The starting design is a nanobody of 125 residues, set against an amidoligase family protein from Ruminococcus bicirculans. Every structure and binding outcome described here is a computed prediction, not a measurement.

Target sequence, possibly one domain of the protein: MSSNFDGIKTRKFGIEIEMTGLTRSQAAKAMANVLDGRVEHEGGSYDKYIVTDSKNRKWAIVYDGSINCYNANGDSASKSYSVEMNSPVLEYEDIPLLQEVVRALRRAGGVTGPRYCAGTHIHISADDYTPQQIRNLVNIFASKEDFLWD

Starting nanobody: EVQLVESGGGLVQPGGSLRLSCAASGVTGYVIEMGWFRQAPGKGREFVATHKSDGGGGRTNYADSVKGRFTISRDNAGNSVYLQMNSLRAEDTAVYYCLFLISPDGRVATSREYWGQGTQVTVSS

This is the structural model for those sequences.
Amino acid sequence: MSSNFDGIKTRKFGIEIEMTGLTRSQAAKAMANVLDGRVEHEGGSYDKYIVTDSKNRKWAIVYDGSINCYNANGDSASKSYSVEMNSPVLEYEDIPLLQEVVRALRRAGGVTGPRYCAGTHIHISADDYTPQQIRNLVNIFASKEDFLWD
Amino acid sequence: EVQLVESGGGLVQPGGSLRLSCAASGVTGYVIEMGWFRQAPGKGREFVATHKSDGGGGRTNYADSVKGRFTISRDNAGNSVYLQMNSLRAEDTAVYYCLFLISPDGRVATSREYWGQGTQVTVSS
Repeated sequence: MSSNFDGIKTRKFGIEIEMTGLTRSQAAKAMANVLDGRVEHEGGSYDKYIVTDSKNRKWAIVYDGSINCYNANGDSASKSYSVEMNSPVLEYEDIPLLQEVVRALRRAGGVTGPRYCAGTHIHISADDYTPQQIRNLVNIFASKEDFLWD
Repeated sequence: EVQLVESGGGLVQPGGSLRLSCAASGVTGYVIEMGWFRQAPGKGREFVATHKSDGGGGRTNYADSVKGRFTISRDNAGNSVYLQMNSLRAEDTAVYYCLFLISPDGRVATSREYWGQGTQVTVSS
């Protein structure tokens, strides 16, 4: 067994998932169920919700002006249906939890994709990764299409 | 202490142009988003434009009412944000506020909103 191989599995990342089809409040509730977490509505100009998970990490849900919004019925909708989820700092071992969070958001009505101007962004620290490790991380998420829904 | 100073407002005729500037001082964290909001008399504060950091040139977003007329930009150091306003209309009359989202660790969850005092823009013939 490798005791300290430093491949992508030991590095940290964050993920931003943009979506519509549900409200920010609905997204926070769906996430809290999976995370066994506590919801706090901070508000402000981005109508921020915080879900604190069982490891005391904070997941944020905010307004994003770039999203083309639709309601649960598939009709064009107000920016109340603009949802951007920002993960805390995650590690490779957190990927199954993240997948469950994403599945919960999908079950609650969340939709992503170019039609909605709703994408996924992976955030890393340049101090934590070489260019090769960055490429490897992107390839892992690209090869796990069920992680990104459709 | 983070302080934001807006400038560049004034009186302009319909069809005219103004350039707003906002300079931040005292920033000790990561600026993850910069933007402009406005408030007309008797109305709530409304979104105008944002510039969101993404490790490269950033991502911009605009309210539908200003798309194609307004352009948000920043300096390379990331401590100033600008709003170029062209083809101004009477409905653009408002107090314009700059916003910085600043986070000690670069995450949205820990970010705080910092606002300037506002600069008046009046579009009148």

Residues are numbered sequentially along each chain, not by an antibody scheme. The nanobody's CDR2 faces an acidic patch, where its Lys52 and Arg59 form salt bridges. Its CDR3 runs alongside the target's Lys48, hydrogen bonding through the backbone. The target loop carrying Ser45 and Tyr46 sits among side chains from CDR1, CDR3 and the framework, while framework Asn61 rests on the target's Gly65 and Ser66.

Each variant is built on, and compared with, the best design so far, called the template. Mutations are always in the binder.

## Variant 1: K52N and A109D

Lys52 in CDR2 forms salt bridges with the target's Glu16, Asp64 and Glu84, and Ala109 in CDR3 lies against the target's Lys58. In the prediction, K52N with A109D seems to diminish affinity sharply. No reliable pose emerges. Removing a positive charge from an acidic patch is a plausible cause, as is crowding at position 109.

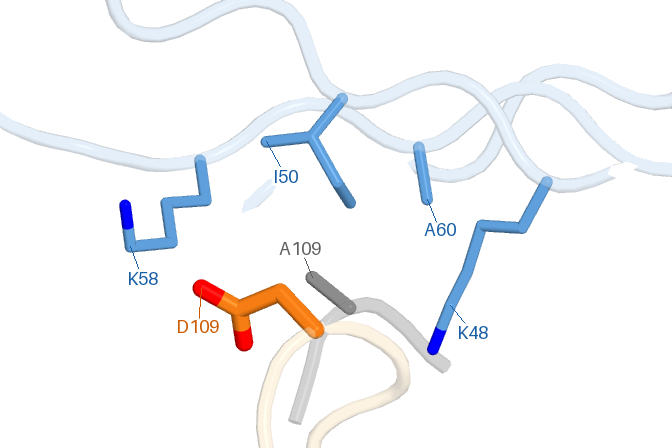
A109D laid onto the earlier design's pose, with the old side chain gray, the new one orange and target residues, including Lys48 and Lys58, blue. In every panel, a dashed line is a polar contact in that particular model; the text goes by what most predictions agree on, which may be fewer bonds.

## Variant 2: R107F and S111N

In CDR3, Arg107 only grazes the target around Ser87 and Val89, while Ser111 hydrogen bonds to the target's Lys48 through backbone and side chain. Swapped into the template, R107F and S111N impair predicted binding. Phe107 settles against Val89 and Asn111 keeps the bonds to Lys48, so the contacts do not explain the decline.

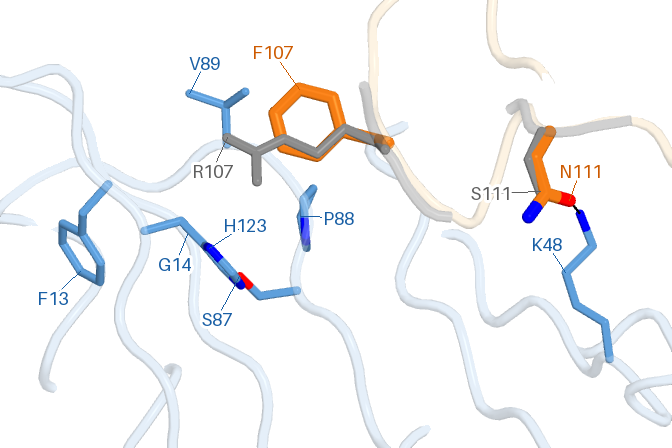
R107F and S111N near the target's Lys48, Pro88 and Val89.

## Variant 3: D54L and R107E

Let's talk about D54L and R107E. Asp54 in CDR2 has no lasting contact, and Arg107 merely brushes the target. The pair helps predicted binding, and this variant becomes the template.

Glu107 lies against the target's Pro88 and Val89 and hydrogen bonds to the Val89 backbone. New hydrogen bonds also join the binder's Gly55 backbone to His123, Arg59 to His121 and the Ala109 backbone to Lys48. Glutamate probably supplies a well-placed acceptor for the target's backbone. Leu54 makes no stable contact, but losing a negative charge near the acidic patch could also help.

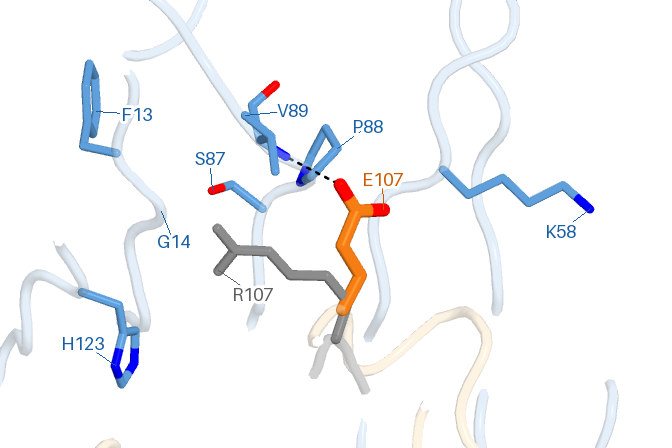
R107E beside the target's Ser87, Pro88 and Val89.

## Variant 4: E107N and A109V

Glu107 holds the target's Pro88 and Val89, and Ala109 touches Lys48 and Lys58. E107N with A109V seems to diminish modelled affinity greatly. Val109 keeps alanine's contacts, but Asn107 leaves Pro88 and Val89 and bonds to the target's Ser87 backbone. The binder's Val108 also loses the target's Ala60, and its Gly55 and Asn61 lose bonds to His123 and Ser66. A shorter residue at 107, or a bulkier one at 109, may shift the loop.

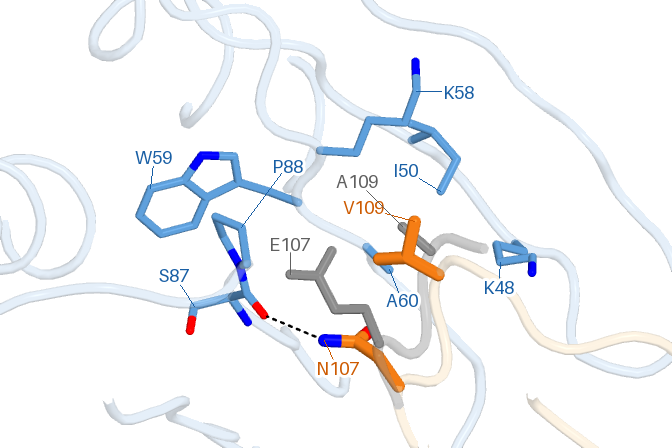
A109V and E107N among the target's Lys48, Lys58, Ser87 and Pro88.

## Variant 5: L101Y and V108M

In CDR3, Leu101 leans on the target's Tyr46. Val108 sits against the target's Ala60 and Asn86, its backbone bonded to Lys48. Placed in the template, L101Y and V108M impair predicted binding. Both keep these contacts, and Met108 also reaches Tyr46, but the binder's Ala109 loses its backbone bond to Lys48. The added bulk may push CDR3 out of alignment.

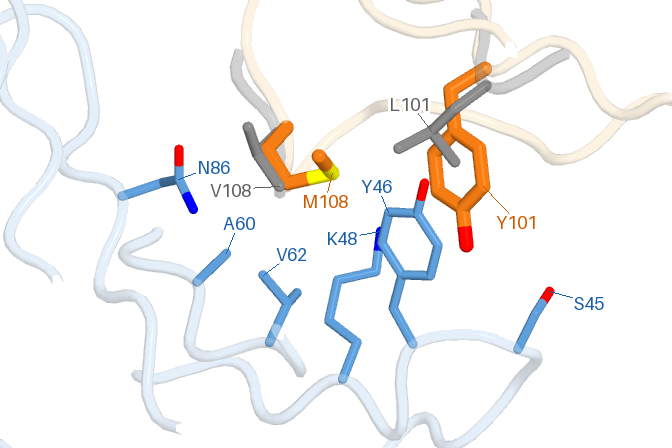
V108M and L101Y around the target's Tyr46, Ala60 and Asn86.

## Variant 6: R59P and L101I

Consider R59P and L101I. Arg59 in CDR2 pairs with the target's Glu16 and Glu18 and both touches and hydrogen bonds to His121, while Leu101 meets Tyr46. The pair hurts predicted binding. Ile101 still meets Tyr46, but Pro59 has no stable partner, and the bonds to the target's His123 and Ser66 disappear. The likelier culprit is proline, which has neither arginine's charge nor its reach.

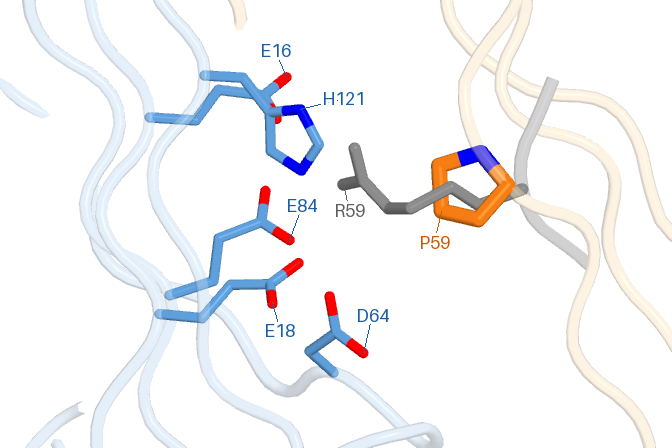
R59P facing the target's Glu16, Glu18 and His121.

## Variant 7: V108I and E113D

Val108 rests on the target's Ala60 and Asn86. Glu113 in CDR3 lies against the target's Ser45 and hydrogen bonds to its backbone and side chain. V108I with E113D seems to diminish predicted affinity severely.

Ile108 keeps valine's contacts. Asp113 keeps the hydrogen bonds but no longer packs against Ser45, and the binder's Asn61 loses contacts with Gly65 and Ser66. Each mutation adds or removes just one carbon, which suggests a close fit at one or both positions.

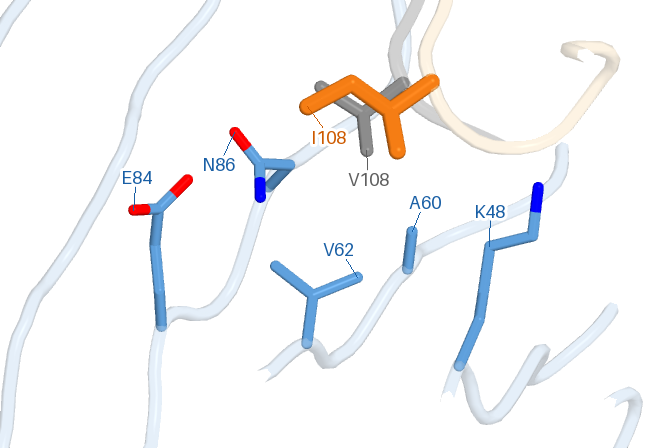
V108I near the target's Lys48, Ala60 and Asn86.

## Variant 8: K52Y and L99V

In the current template, Lys52 forms a salt bridge with the target's Glu84, and Leu99 in CDR3 presses on Tyr46. Swapped in, K52Y and L99V impair modelled binding. Tyr52 gives up the salt bridge and lies against the target's His123, Val99 hardly reaches Tyr46, and the hydrogen bonds to His123 and Ser66 go. Lost charge pairing and looser packing could both contribute.

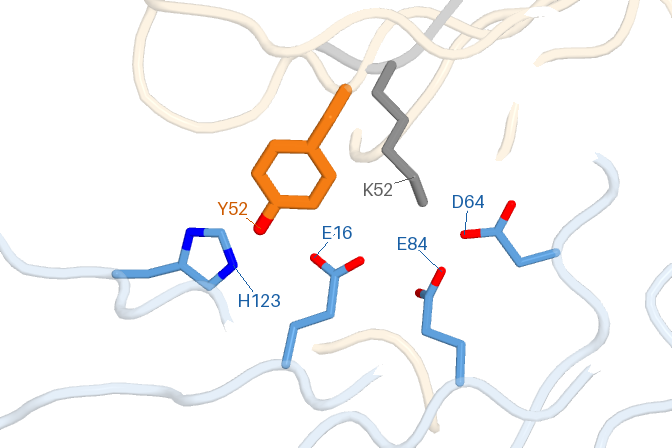
K52Y with the target's Glu16, Asp64, Glu84 and His123.

## Variant 9: E33N and R59Y

Let's talk about E33N and R59Y. Glu33 in CDR1 touches and hydrogen bonds to the target's Tyr46, and Arg59 engages Glu16, Glu18 and His121. The pair hurts predicted binding. Asn33 only skims Tyr46, Tyr59 only skims the acidic patch, and the bonds to His123 and Ser66 are lost again. Asparagine is probably too short, and tyrosine, like proline, cannot form a salt bridge.

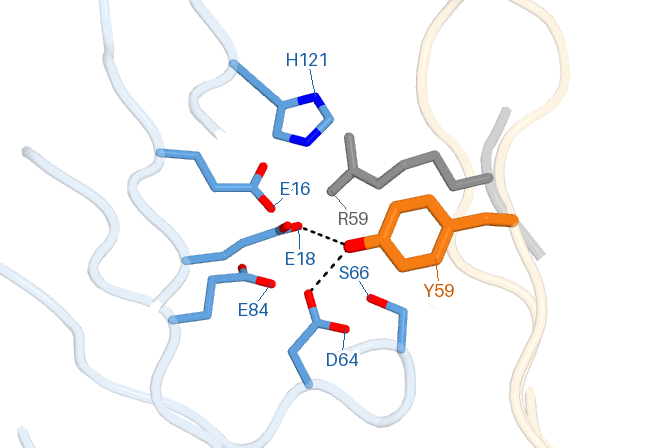
R59Y near the target's Glu16, Glu18, Asp64 and Glu84.

## Variant 10: V108P and S111G

Val108 and Ser111 both bond through their backbones to the target's Lys48, and Val108 also touches Ala60 and Asn86. V108P with S111G seems to diminish computed affinity. Gly111 keeps its backbone bond, but Pro108 retains only Asn86. Proline has no backbone NH to donate, which may explain the broken link to Lys48. Framework Phe37 and Phe47 gain contacts with the target's Tyr46 and Tyr63, while the binder's Gly55 and Asn61 lose contacts.

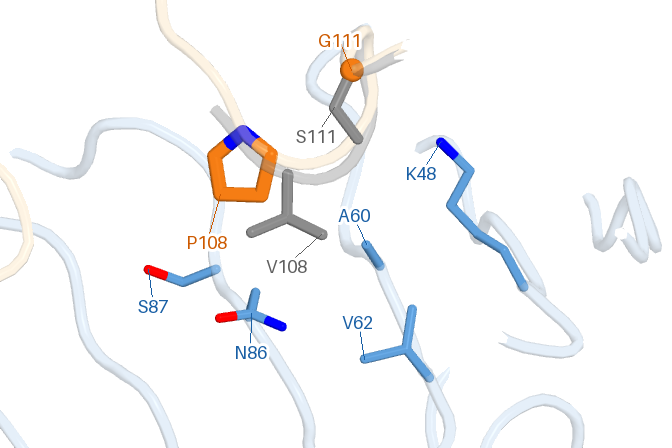
V108P and S111G by the target's Lys48, Ala60 and Asn86.

## Variant 11: G55N and E113G

Gly55 in CDR2 bonds through its backbone to the target's His123, and Glu113 grips Ser45. Introduced into the template, G55N and E113G greatly impair predicted binding. Asn55 scarcely meets His123, Gly113 has no lasting contact, and the binder's Asn61 loses contacts with Gly65 and Ser66. Removing glutamate's side chain probably releases the Ser45 loop, though position 55 may also need glycine's flexibility.

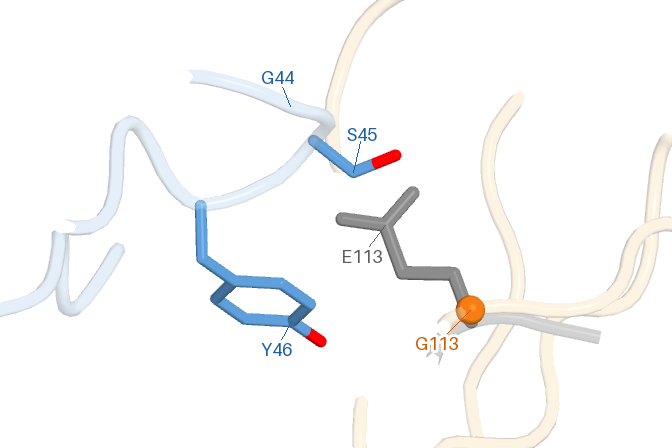
E113G opposite the target's Gly44, Ser45 and Tyr46.

## Variant 12: L99F and A109T

Now take L99F and A109T. Leu99 touches the target's Tyr46, and Ala109 sits against Lys58 with its backbone bonded to Lys48. The pair badly hurts predicted binding. The model cannot place the nanobody with confidence, so no new contacts can be read. Both replacements are larger, and either might crowd the interface.

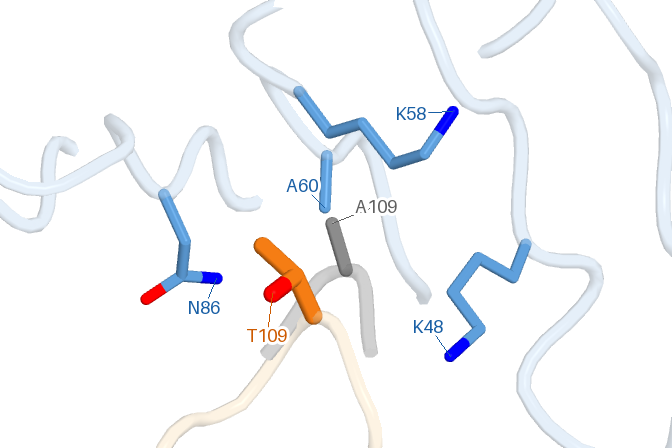
A109T with the target's Lys48, Lys58, Ala60 and Asn86.

## Variant 13: G56H and A109Y

Gly56 in CDR2 lightly touches the target's His123, and Ala109 contacts Lys48 and Lys58. G56H with A109Y seems to diminish predicted affinity drastically, leaving no dependable pose. Aspartate, valine, threonine and tyrosine at 109 have all accompanied large losses. Their differing chemistry points to size as the problem, although each comes with a second mutation.

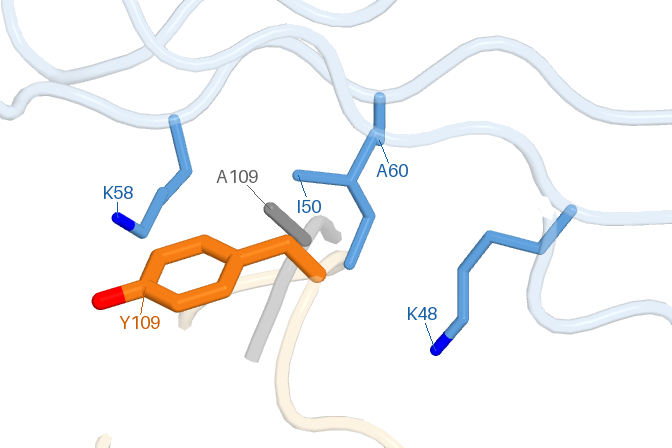
A109Y among the target's Lys48, Ile50, Lys58 and Ala60.

## Variant 14: L101F and E113M

Leu101 and Glu113 meet the same target loop, at Tyr46 and Ser45 respectively. Swapped into the template, L101F and E113M severely impair modelled binding. The pose becomes uncertain. Methionine is about as long as glutamate but lacks the carboxylate that bonds to Ser45, and phenylalanine may add unwelcome bulk.

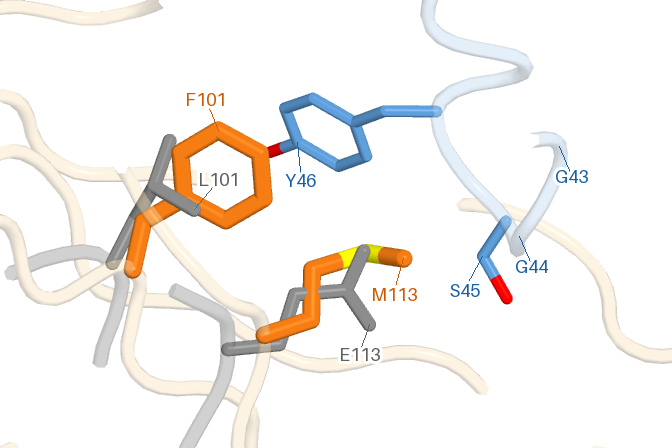
E113M and L101F along the target's Gly43, Gly44, Ser45 and Tyr46.

## Variant 15: P104R and E107D

Let's talk about P104R and E107D, both in CDR3. Pro104 has no regular partner, while Glu107 holds the target's Pro88 and Val89. The pair hurts predicted binding. Arg104 finds no partner either, and Asp107 only brushes those two residues. The binder's Phe47 gains the target's Tyr63, and its Asn61 rearranges at Ser66. Aspartate keeps the charge, so reach seems to matter at 107, though losing proline may also loosen the loop.

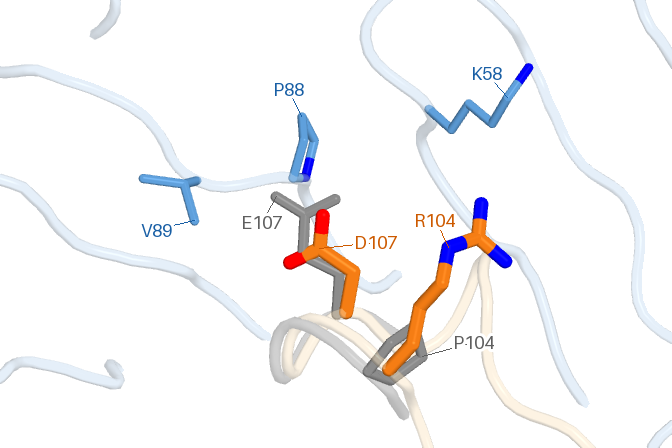
E107D and P104R with the target's Lys58, Pro88 and Val89.

## Variant 16: E33R and T50D

Glu33 touches and hydrogen bonds to the target's Tyr46, which Thr50 in CDR2 barely reaches. E33R with T50D seems to enhance predicted affinity, and this variant becomes the template.

Arg33 still lies against Tyr46, and now bonds to the target's Tyr63 backbone and forms a salt bridge with Glu84. Asp50 takes over the hydrogen bond to Tyr46. The binder's Phe37, Phe47 and Lys52 gain contacts with Tyr46, Tyr63 and Glu18 respectively, although its Gly55 releases His123. The mutations look complementary: one brings positive charge to the acidic patch, and the other keeps the tyrosine hydroxyl satisfied.

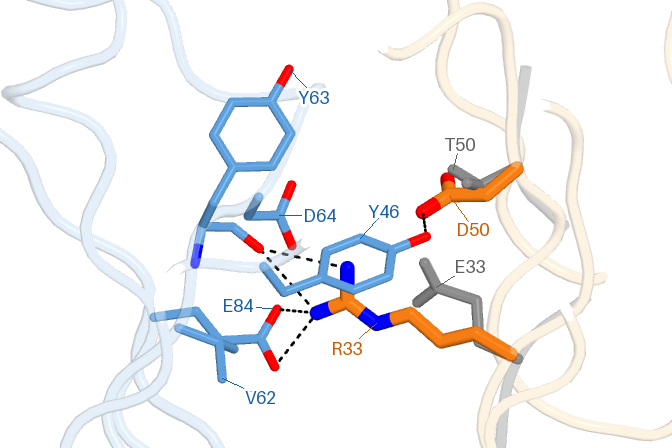
E33R and T50D near the target's Tyr46, Tyr63 and Glu84.

## Variant 17: A109R and E113L

Ala109 contacts the target's Lys48 and Lys58, and Glu113 bonds to Ser45. Swapped into the new template, A109R and E113L greatly impair predicted binding. No trustworthy pose is found. Arginine would put bulk and positive charge beside the lysines, and leucine's side chain cannot hydrogen bond to Ser45.

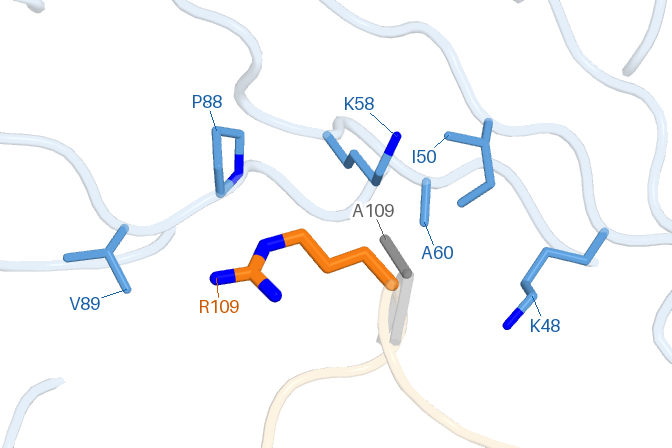
A109R with the target's Lys48, Ile50, Lys58 and Ala60.

## What the predictions favor

The best design is variant 16, carrying E33R, T50D, D54L and R107E. Its interface is modelled with confidence, and it is predicted to bind far better than the starting nanobody.

Final sequence: EVQLVESGGGLVQPGGSLRLSCAASGVTGYVIRMGWFRQAPGKGREFVADHKSLGGGGRTNYADSVKGRFTISRDNAGNSVYLQMNSLRAEDTAVYYCLFLISPDGEVATSREYWGQGTQVTVSS

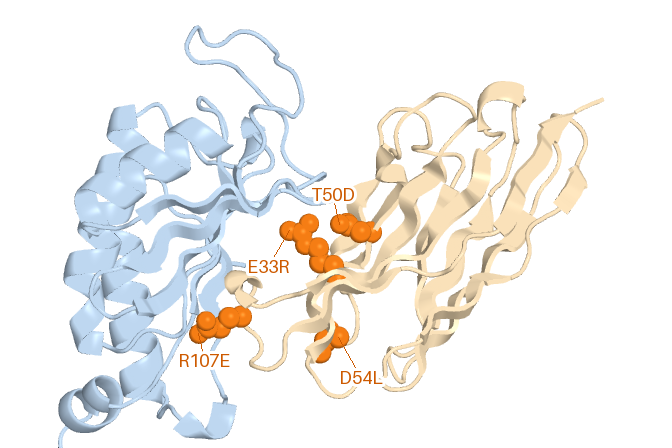
The whole final complex, with the target pale blue, the binder pale orange and the side chains that differ from the start as orange spheres.

Because the mutations come in pairs, preferences at single positions remain inferences. Facing the target's Glu16, Glu18, Asp64 and Glu84, the predictions favor long, positive side chains: the binder's Arg33, Lys52 and Arg59. Around the target's Tyr46, they favor Leu99 and Leu101 for packing and an acceptor such as Asp50 for the hydroxyl, supported by the framework aromatics.

In CDR3, they favor glutamate at 107 to reach the target's Val89 backbone, and at 113 to hold Ser45. Between these, the binder's Val108, Ala109 and Ser111 keep its backbone bonded to the target's Lys48. The changes to avoid, by these predictions, are removing positive charge at 52 or 59, shortening or neutralizing the glutamates at 107 and 113, placing proline or extra bulk at 108, and putting anything larger than alanine at 109.